# Side-chain swaps in a minibinder against a Bdellovibrio YheU family protein

The target was a YheU family protein from Bdellovibrio, or possibly one domain of it. Its site combined a helical face with hydrophobic strand and loop residues alongside. The binder was a 93-residue miniprotein.

Target sequence: MASEKRIALTNFVEIPMTALSDSILSGFIESFVRHHYPSSSESILIQKAIEVRTEIQNKELLIYFDLSDDTVHLIRAAKAYKKAL

Starting binder: MSKKLKKKLEKNKDKINFKFFAIFAIANKLESDGKEAESLIKRLLEEVNELAEILKGFGVDEDFEKLKEAVKNRNIEEVKRLLDEIYKKLFEN

This is the structural model for those sequences.
Amino acid sequence: MASEKRIALTNFVEIPMTALSDSILSGFIESFVRHHYPSSSESILIQKAIEVRTEIQNKELLIYFDLSDDTVHLIRAAKAYKKAL
Amino acid sequence: MSKKLKKKLEKNKDKINFKFFAIFAIANKLESDGKEAESLIKRLLEEVNELAEILKGFGVDEDFEKLKEAVKNRNIEEVKRLLDEIYKKLFEN
Repeated sequence: MASEKRIALTNFVEIPMTALSDSILSGFIESFVRHHYPSSSESILIQKAIEVRTEIQNKELLIYFDLSDDTVHLIRAAKAYKKAL
Repeated sequence: MSKKLKKKLEKNKDKINFKFFAIFAIANKLESDGKEAESLIKRLLEEVNELAEILKGFGVDEDFEKLKEAVKNRNIEEVKRLLDEIYKKLFEN
């Protein structure tokens, strides 16, 4: 029997970093940080992109894709375990 | 690429980046999850078709036809290769 947690996990796809094209991952991170820090300077955006990439590499940030609406979520691993996302 | 096409590409860069990422994500899910392959193939084709329409006329139309065929054939390695190649043609020469 599927629980609400299982239904939510079925709608989300975790994307392992090792399976990604470097170019496509870099483009995603660039656009993600531009979206989340729209008033920041280019140098700050570059710094944020490096931090995000490092946190994904260290599995401190997890990438989830929501199949229902084509949105991408970066979720801290500690938060994901608590909330079962 | 013409100046008009370069402006259109830059205007839509974030949308395009997110769609490439989405397509790559679904392809990875297909590779790891055989139980839902048919629904994921349908979803993958839908996303590929949408991206192909956005990028129609950018010099990658034939590449997208090959990509659609790779999806239909469940050749996920070819899907990933073509996605990377198309992205580089658009943004990295």

Binder helix 1 lay across target I15, L20, I24, F28 and F65, with polar contacts to target E30, S31 and R34. Binder helix 2 reached target D70, and helix 4 met target S21 and S23.

Nothing was measured in a lab: every structure and outcome here was computed. Each variant was built on the incumbent, the best design so far, and compared with it.

## K13Y and R43L

The predicted annotation for K13Y with R43L was affinity-reducing. Binder K13 had formed a salt bridge with target E30, whereas tyrosine hydrogen-bonded to it and packed against target E30 and R34. On helix 2, leucine merely touched target L67, giving up arginine's hydrogen bond to that backbone and its salt bridge with target D70. Lost charge pairing was a plausible cause, though neither swap was tested alone.

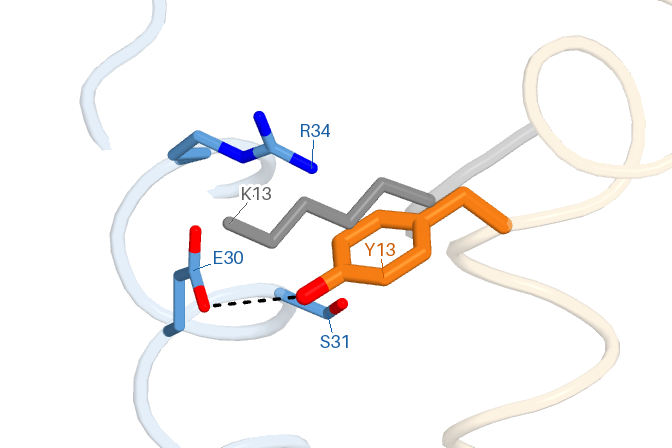
K13Y near target E30, S31 and R34, with the old side chain gray, the new one orange and target residues blue. Only one of the repeated predictions is pictured each time, with dashes for its possible hydrogen bonds; the text counts only contacts that most of the models share.

## F58V

Predicted affinity following F58V was maintained. Neither phenylalanine nor valine at this binder loop position made steady contact with the target, so the incumbent stayed.

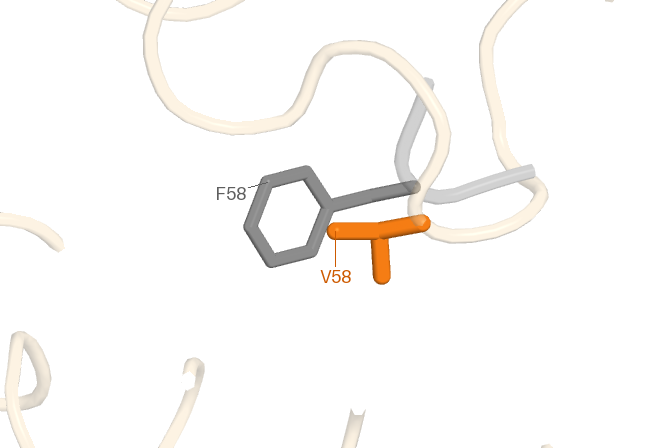
F58V, with no target residue close enough to draw.

## E47S and K88E

The modelled affinity of the E47S, K88E variant came out even. Serine removed a negative charge beside target D70 but hardly reached it. On helix 4, glutamate only grazed target S23, where lysine had packed. Binder N28 gained a hydrogen bond to the backbone of target A19. The effects may have been small or may have cancelled, and neither swap was kept.

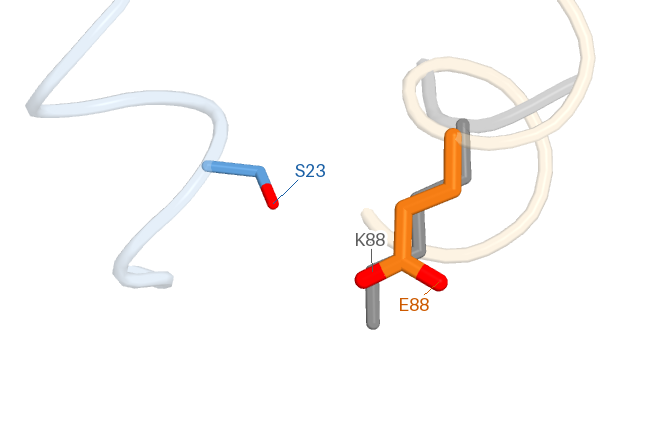
K88E beside target S23.

## F18R

F18R was annotated as affinity-reducing in the prediction. Binder F18, on helix 1, had rested against target F28, S31 and F32. Arginine only brushed target F65 and D70, and the pose shifted. Binder K13 lost its salt bridge with target E30, and binder D14 lost its hold on target S31. The aromatic patch probably needed a nonpolar partner to seat this end of the helix.

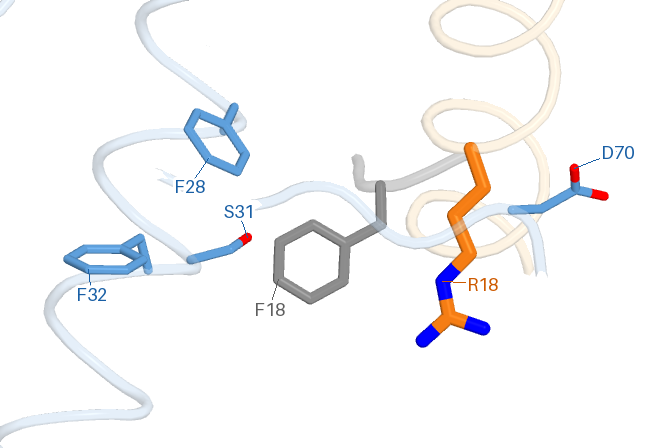
F18R with target F28, S31, F32 and D70.

## A25S

Computed affinity held steady after A25S. Alanine on helix 1 had touched target I15 and F65, and serine kept only I15, while binder N28 picked up contact with target A19. A small polar group seemed tolerable here, but it did not displace the incumbent.

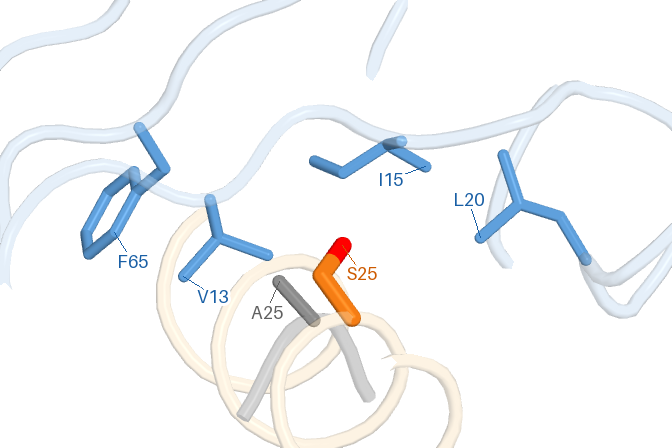
A25S among target V13, I15, L20 and F65.

## N17P and F21M

The N17P, F21M variant came out behind in predicted affinity. Binder N17 had hydrogen-bonded to target S31 and the backbone of G27, and proline kept only packing on S31. Methionine retained phenylalanine's contacts with target L20, I24, F28 and V72, but not I15 or I63. Binder K13 and D14 also lost their links to target E30 and S31, respectively.

Proline cannot donate hydrogen bonds and tends to distort helices, which made it a suspect, but this pairing could not assign blame.

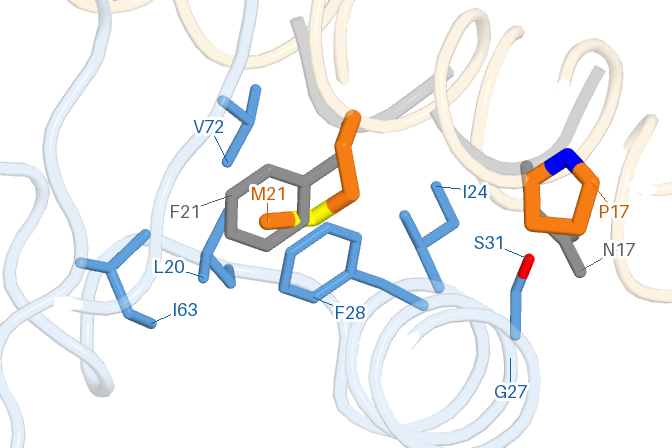
N17P and F21M with target L20, I24, G27, F28, S31, I63 and V72.

## E36K

The computed annotation for E36K was affinity-neutral. This binder loop position had no steady target contact with either charge. Binder R43 added packing on target D70, but the incumbent stood.

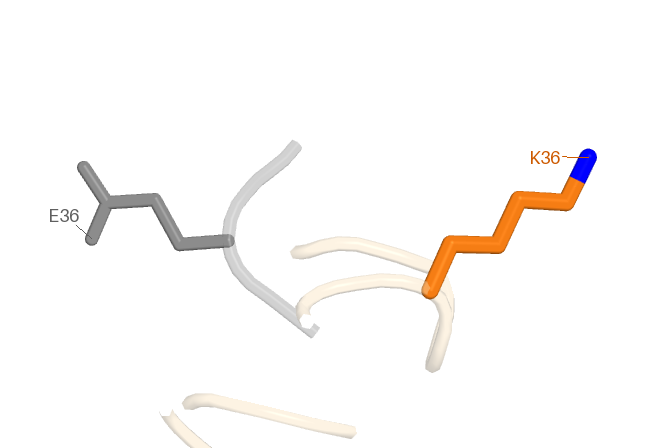
E36K, with the old binder laid onto the new pose and no target residue near enough to draw.

## E47Q

Expected affinity was unchanged by E47Q. Glutamine replaced the like-charge pairing with target D70 by a hydrogen bond. Although chemically sensible, that was not enough to replace the incumbent.

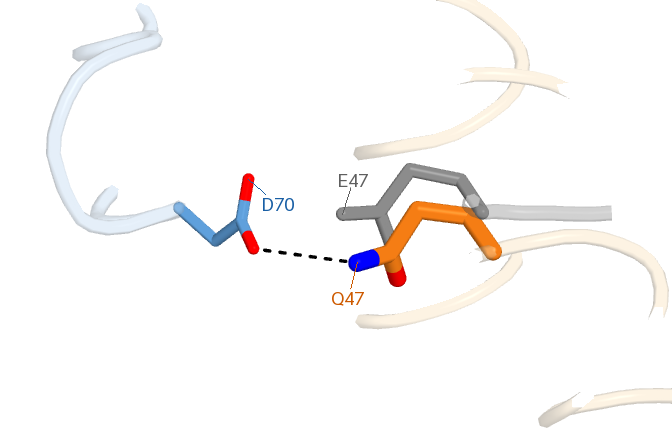
E47Q beside target D70.

## K29I

The K29I variant came out ahead in predicted affinity and became the incumbent. Lysine on helix 1 had touched only target V13, while isoleucine packed against target V13, I15 and F65. A branched hydrocarbon probably suited this greasy patch better than a flexible, charged side chain. Elsewhere, binder F21 reached target L25, and binder N28 packed on target A19 and hydrogen-bonded to its backbone.

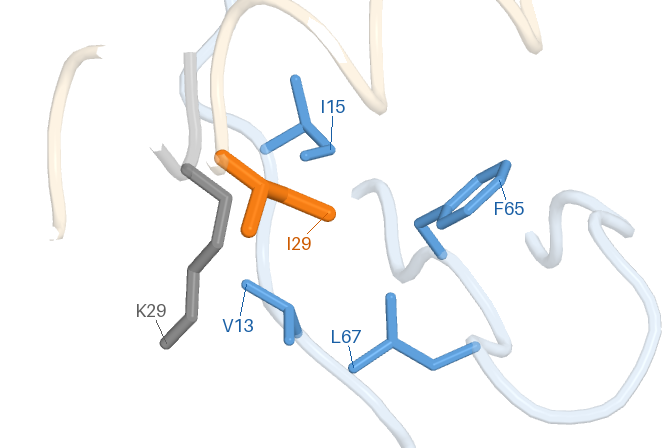
K29I with target V13, I15, F65 and L67.

## N17H

N17H was predicted to be affinity-neutral. Histidine preserved asparagine's hydrogen bonds to target S31 and the G27 backbone, and added packing on S31. It apparently did the same job, and asparagine stayed.

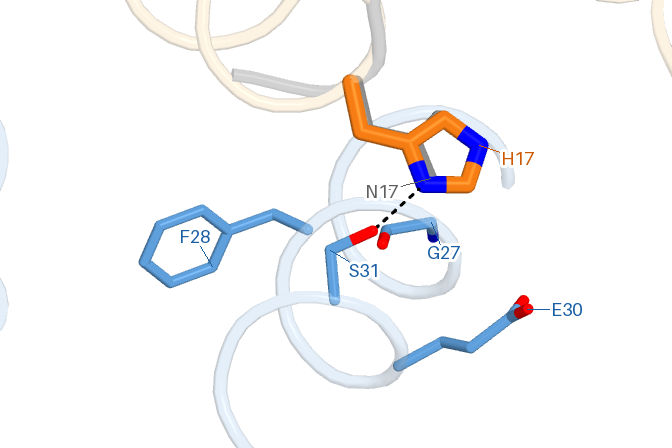
N17H with target G27, F28, E30 and S31.

## E47D

Modelled affinity was maintained following E47D. The shorter acid still placed a negative charge near target D70, leaving the mismatch unresolved, and was not adopted.

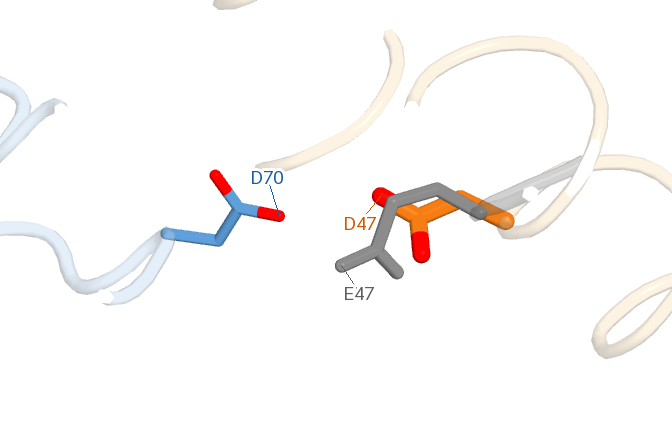
E47D beside target D70.

## Y87H

The Y87H variant came out level in computed affinity. Histidine on helix 4 kept tyrosine's packing against target S23 and I24 and added a hydrogen bond to S23. Meanwhile, binder K13 sat near the like charge of target R34, and binder F21 lost touch with target L25. Tyrosine was retained.

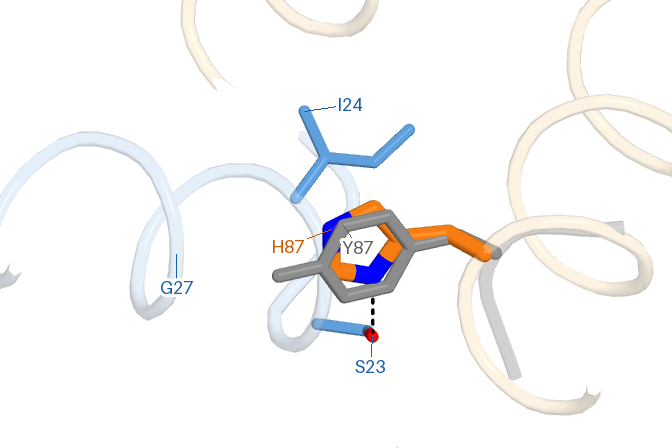
Y87H with target S23, I24 and G27.

## L5K and S32E

The predicted annotation for L5K with S32E was affinity-neutral. Neither helix 1 position held a steady target contact before or after. Binder N28 lost its contacts with target A19 at no evident cost, and the incumbent remained.

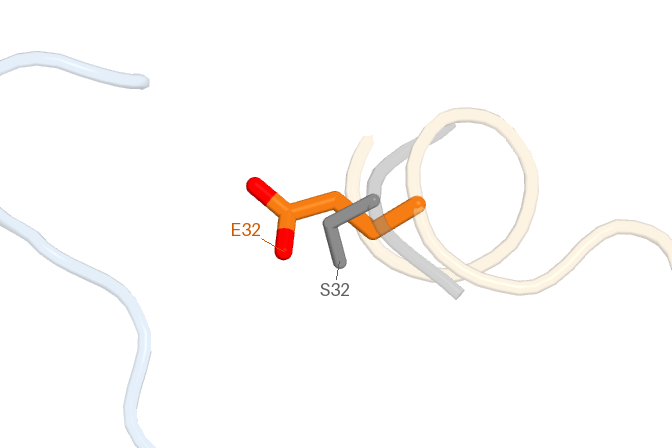
S32E, with no target residue close enough to draw.

## E47H

Predicted affinity increased following E47H, making this the new incumbent. Where glutamate had set a like charge near target D70, histidine both hydrogen-bonded to it and packed against it. Glutamine had offered a hydrogen bond without a gain, albeit on an earlier incumbent, so the ring's packing may have mattered beyond charge removal.

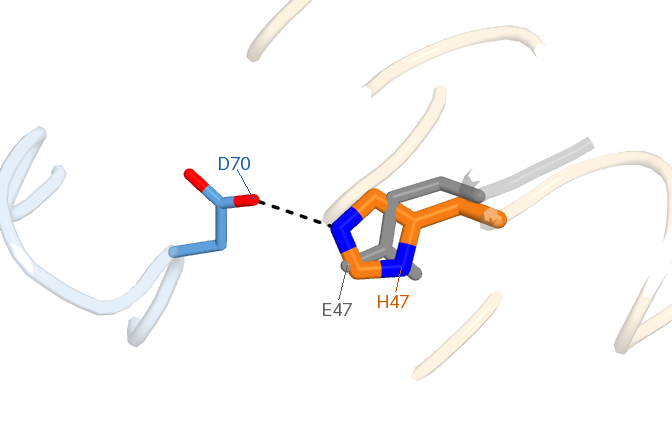
E47H beside target D70.

## F21M and I26L

The F21M, I26L variant came out ahead in modelled affinity, and both swaps were carried forward. Methionine kept target L20, I24, F28 and V72 but gave up phenylalanine's contacts with target L25 and I63. Leucine packed on target F65, as isoleucine had. Further along helix 1, binder D14 and F18 both gained contact with target H35.

Flexible methionine and helix-friendly leucine may have let the helix settle better, though neither could be credited alone. The result also pointed toward proline as the trouble in the earlier F21M pairing, allowing for the different background.

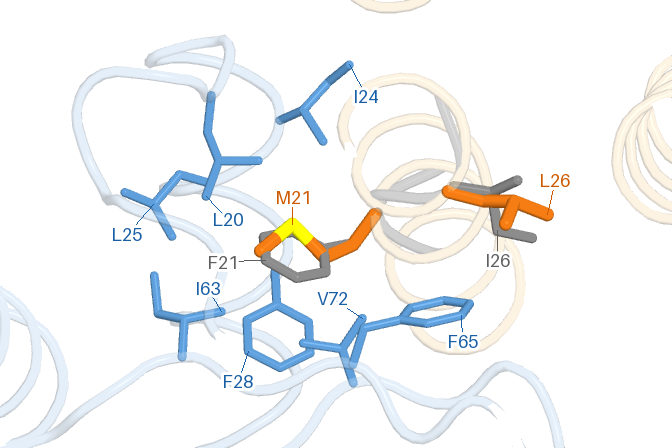
F21M and I26L with target L20, I24, L25, F28, I63, F65 and V72.

## F20W

The computed annotation for F20W was affinity-neutral. Like phenylalanine, tryptophan at this helix 1 position packed only on target I24. The larger ring found no new partner and was not kept.

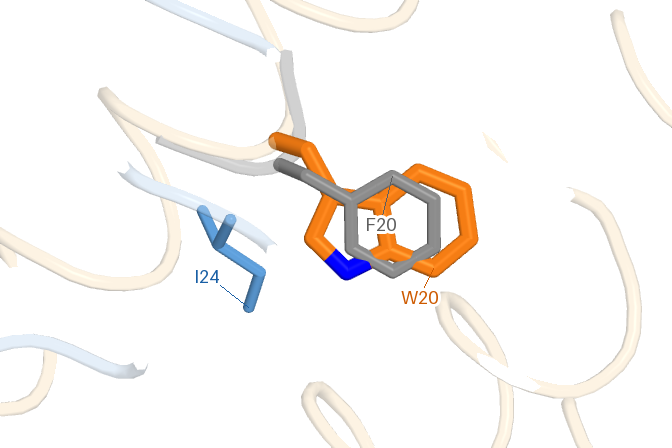
F20W beside target I24.

## D14E and M21L

Expected affinity stayed level after D14E with M21L. Glutamate still packed on target S31 and H35, but traded aspartate's S31 hydrogen bond and R34 salt bridge for a hydrogen bond to H35. Leucine matched methionine's contacts, while binder F18 lost target H35. The pocket seemed to accept either aliphatic side chain, and the incumbent stayed.

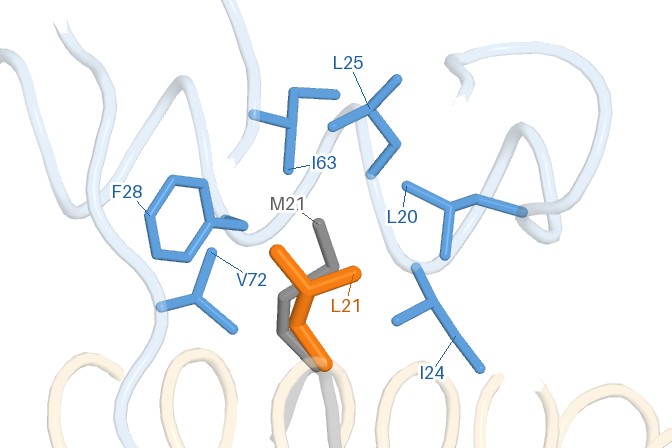
M21L with target L20, I24, L25, F28, I63 and V72.

## F24N and H47G

The F24N, H47G variant came out even in predicted affinity and was not adopted. Asparagine on helix 1 kept phenylalanine's packing on target L20 and I24, and hydrogen-bonded to the backbone of target S21 instead of packing on that residue. Glycine abandoned target D70, and binder M21 reached target I63.

Given histidine's earlier gain, the contacts did not clearly explain this tie. Asparagine may have compensated, or histidine may have mattered less in this background.

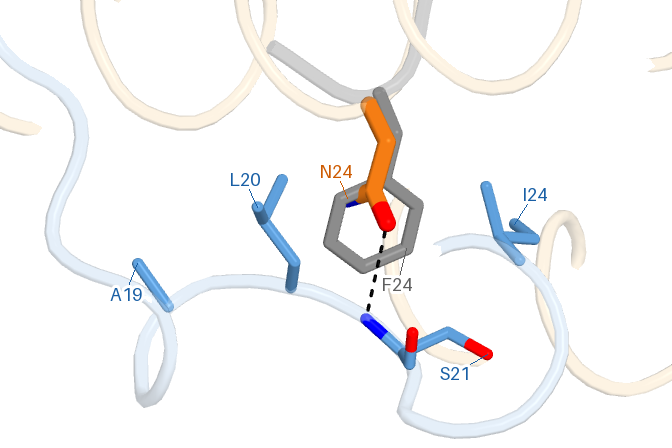
F24N with target A19, L20, S21 and I24.

## Y87H on the updated incumbent

Y87H was again predicted to be affinity-neutral. As before, histidine kept the packing on target S23 and I24 and added a hydrogen bond to S23. Such a bond may largely just replace one with water, and tyrosine stayed.

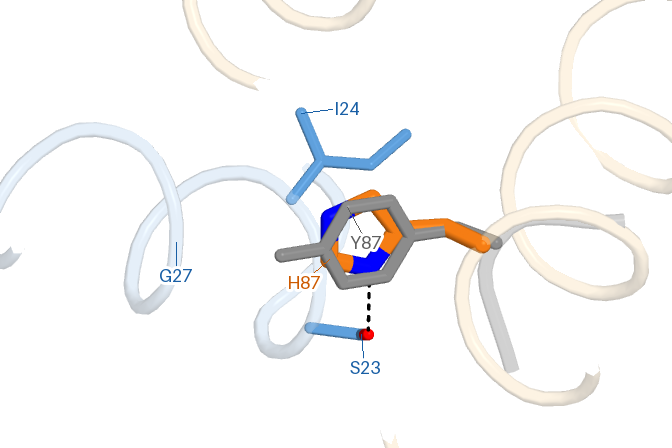
Y87H with target S23, I24 and G27.

## The resulting design and what the target wants

The best design carried F21M, I26L, K29I and E47H. Its predicted binding was far better than the starting binder's, and its modelled interface was confident.

Final binder: MSKKLKKKLEKNKDKINFKFMAIFALANILESDGKEAESLIKRLLEHVNELAEILKGFGVDEDFEKLKEAVKNRNIEEVKRLLDEIYKKLFEN

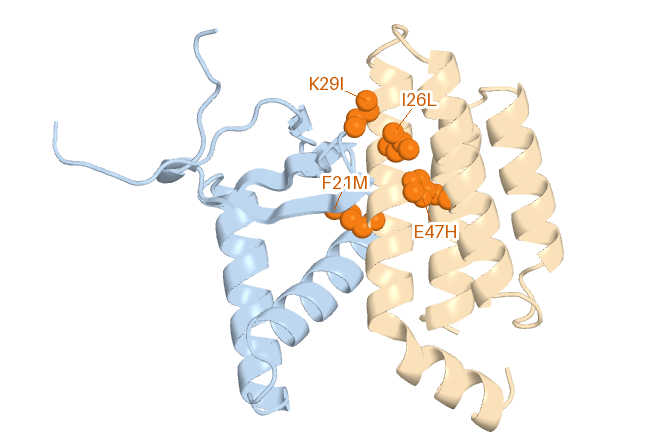
The final complex, with the target pale blue, the binder pale orange and side chains that differ from the start as orange spheres.

The predictions favored a hydrophobic face on binder helix 1. That meant an aromatic at binder 18 against target F28 and F32, methionine or leucine at binder 21 against target L20, I24, F28 and V72, and isoleucine at binder 29 against target V13, I15 and F65. Binder L26 also rested on target F65, and binder 25 accepted either small side chain tried.

Around that core, they favored polar partners: asparagine or histidine at binder 17 for target G27 and S31, and histidine at binder 47 for target D70, though the latter was dispensable alongside F24N. Binder K13 and R43 appeared worth keeping for their salt bridges to target E30 and D70, although they were only changed together.

The predictions argued against arginine at binder 18 and, less directly, proline at binder 17. Extra bulk at binder 20, an added hydrogen bond at binder 87 and swaps away from the interface brought no predicted gain.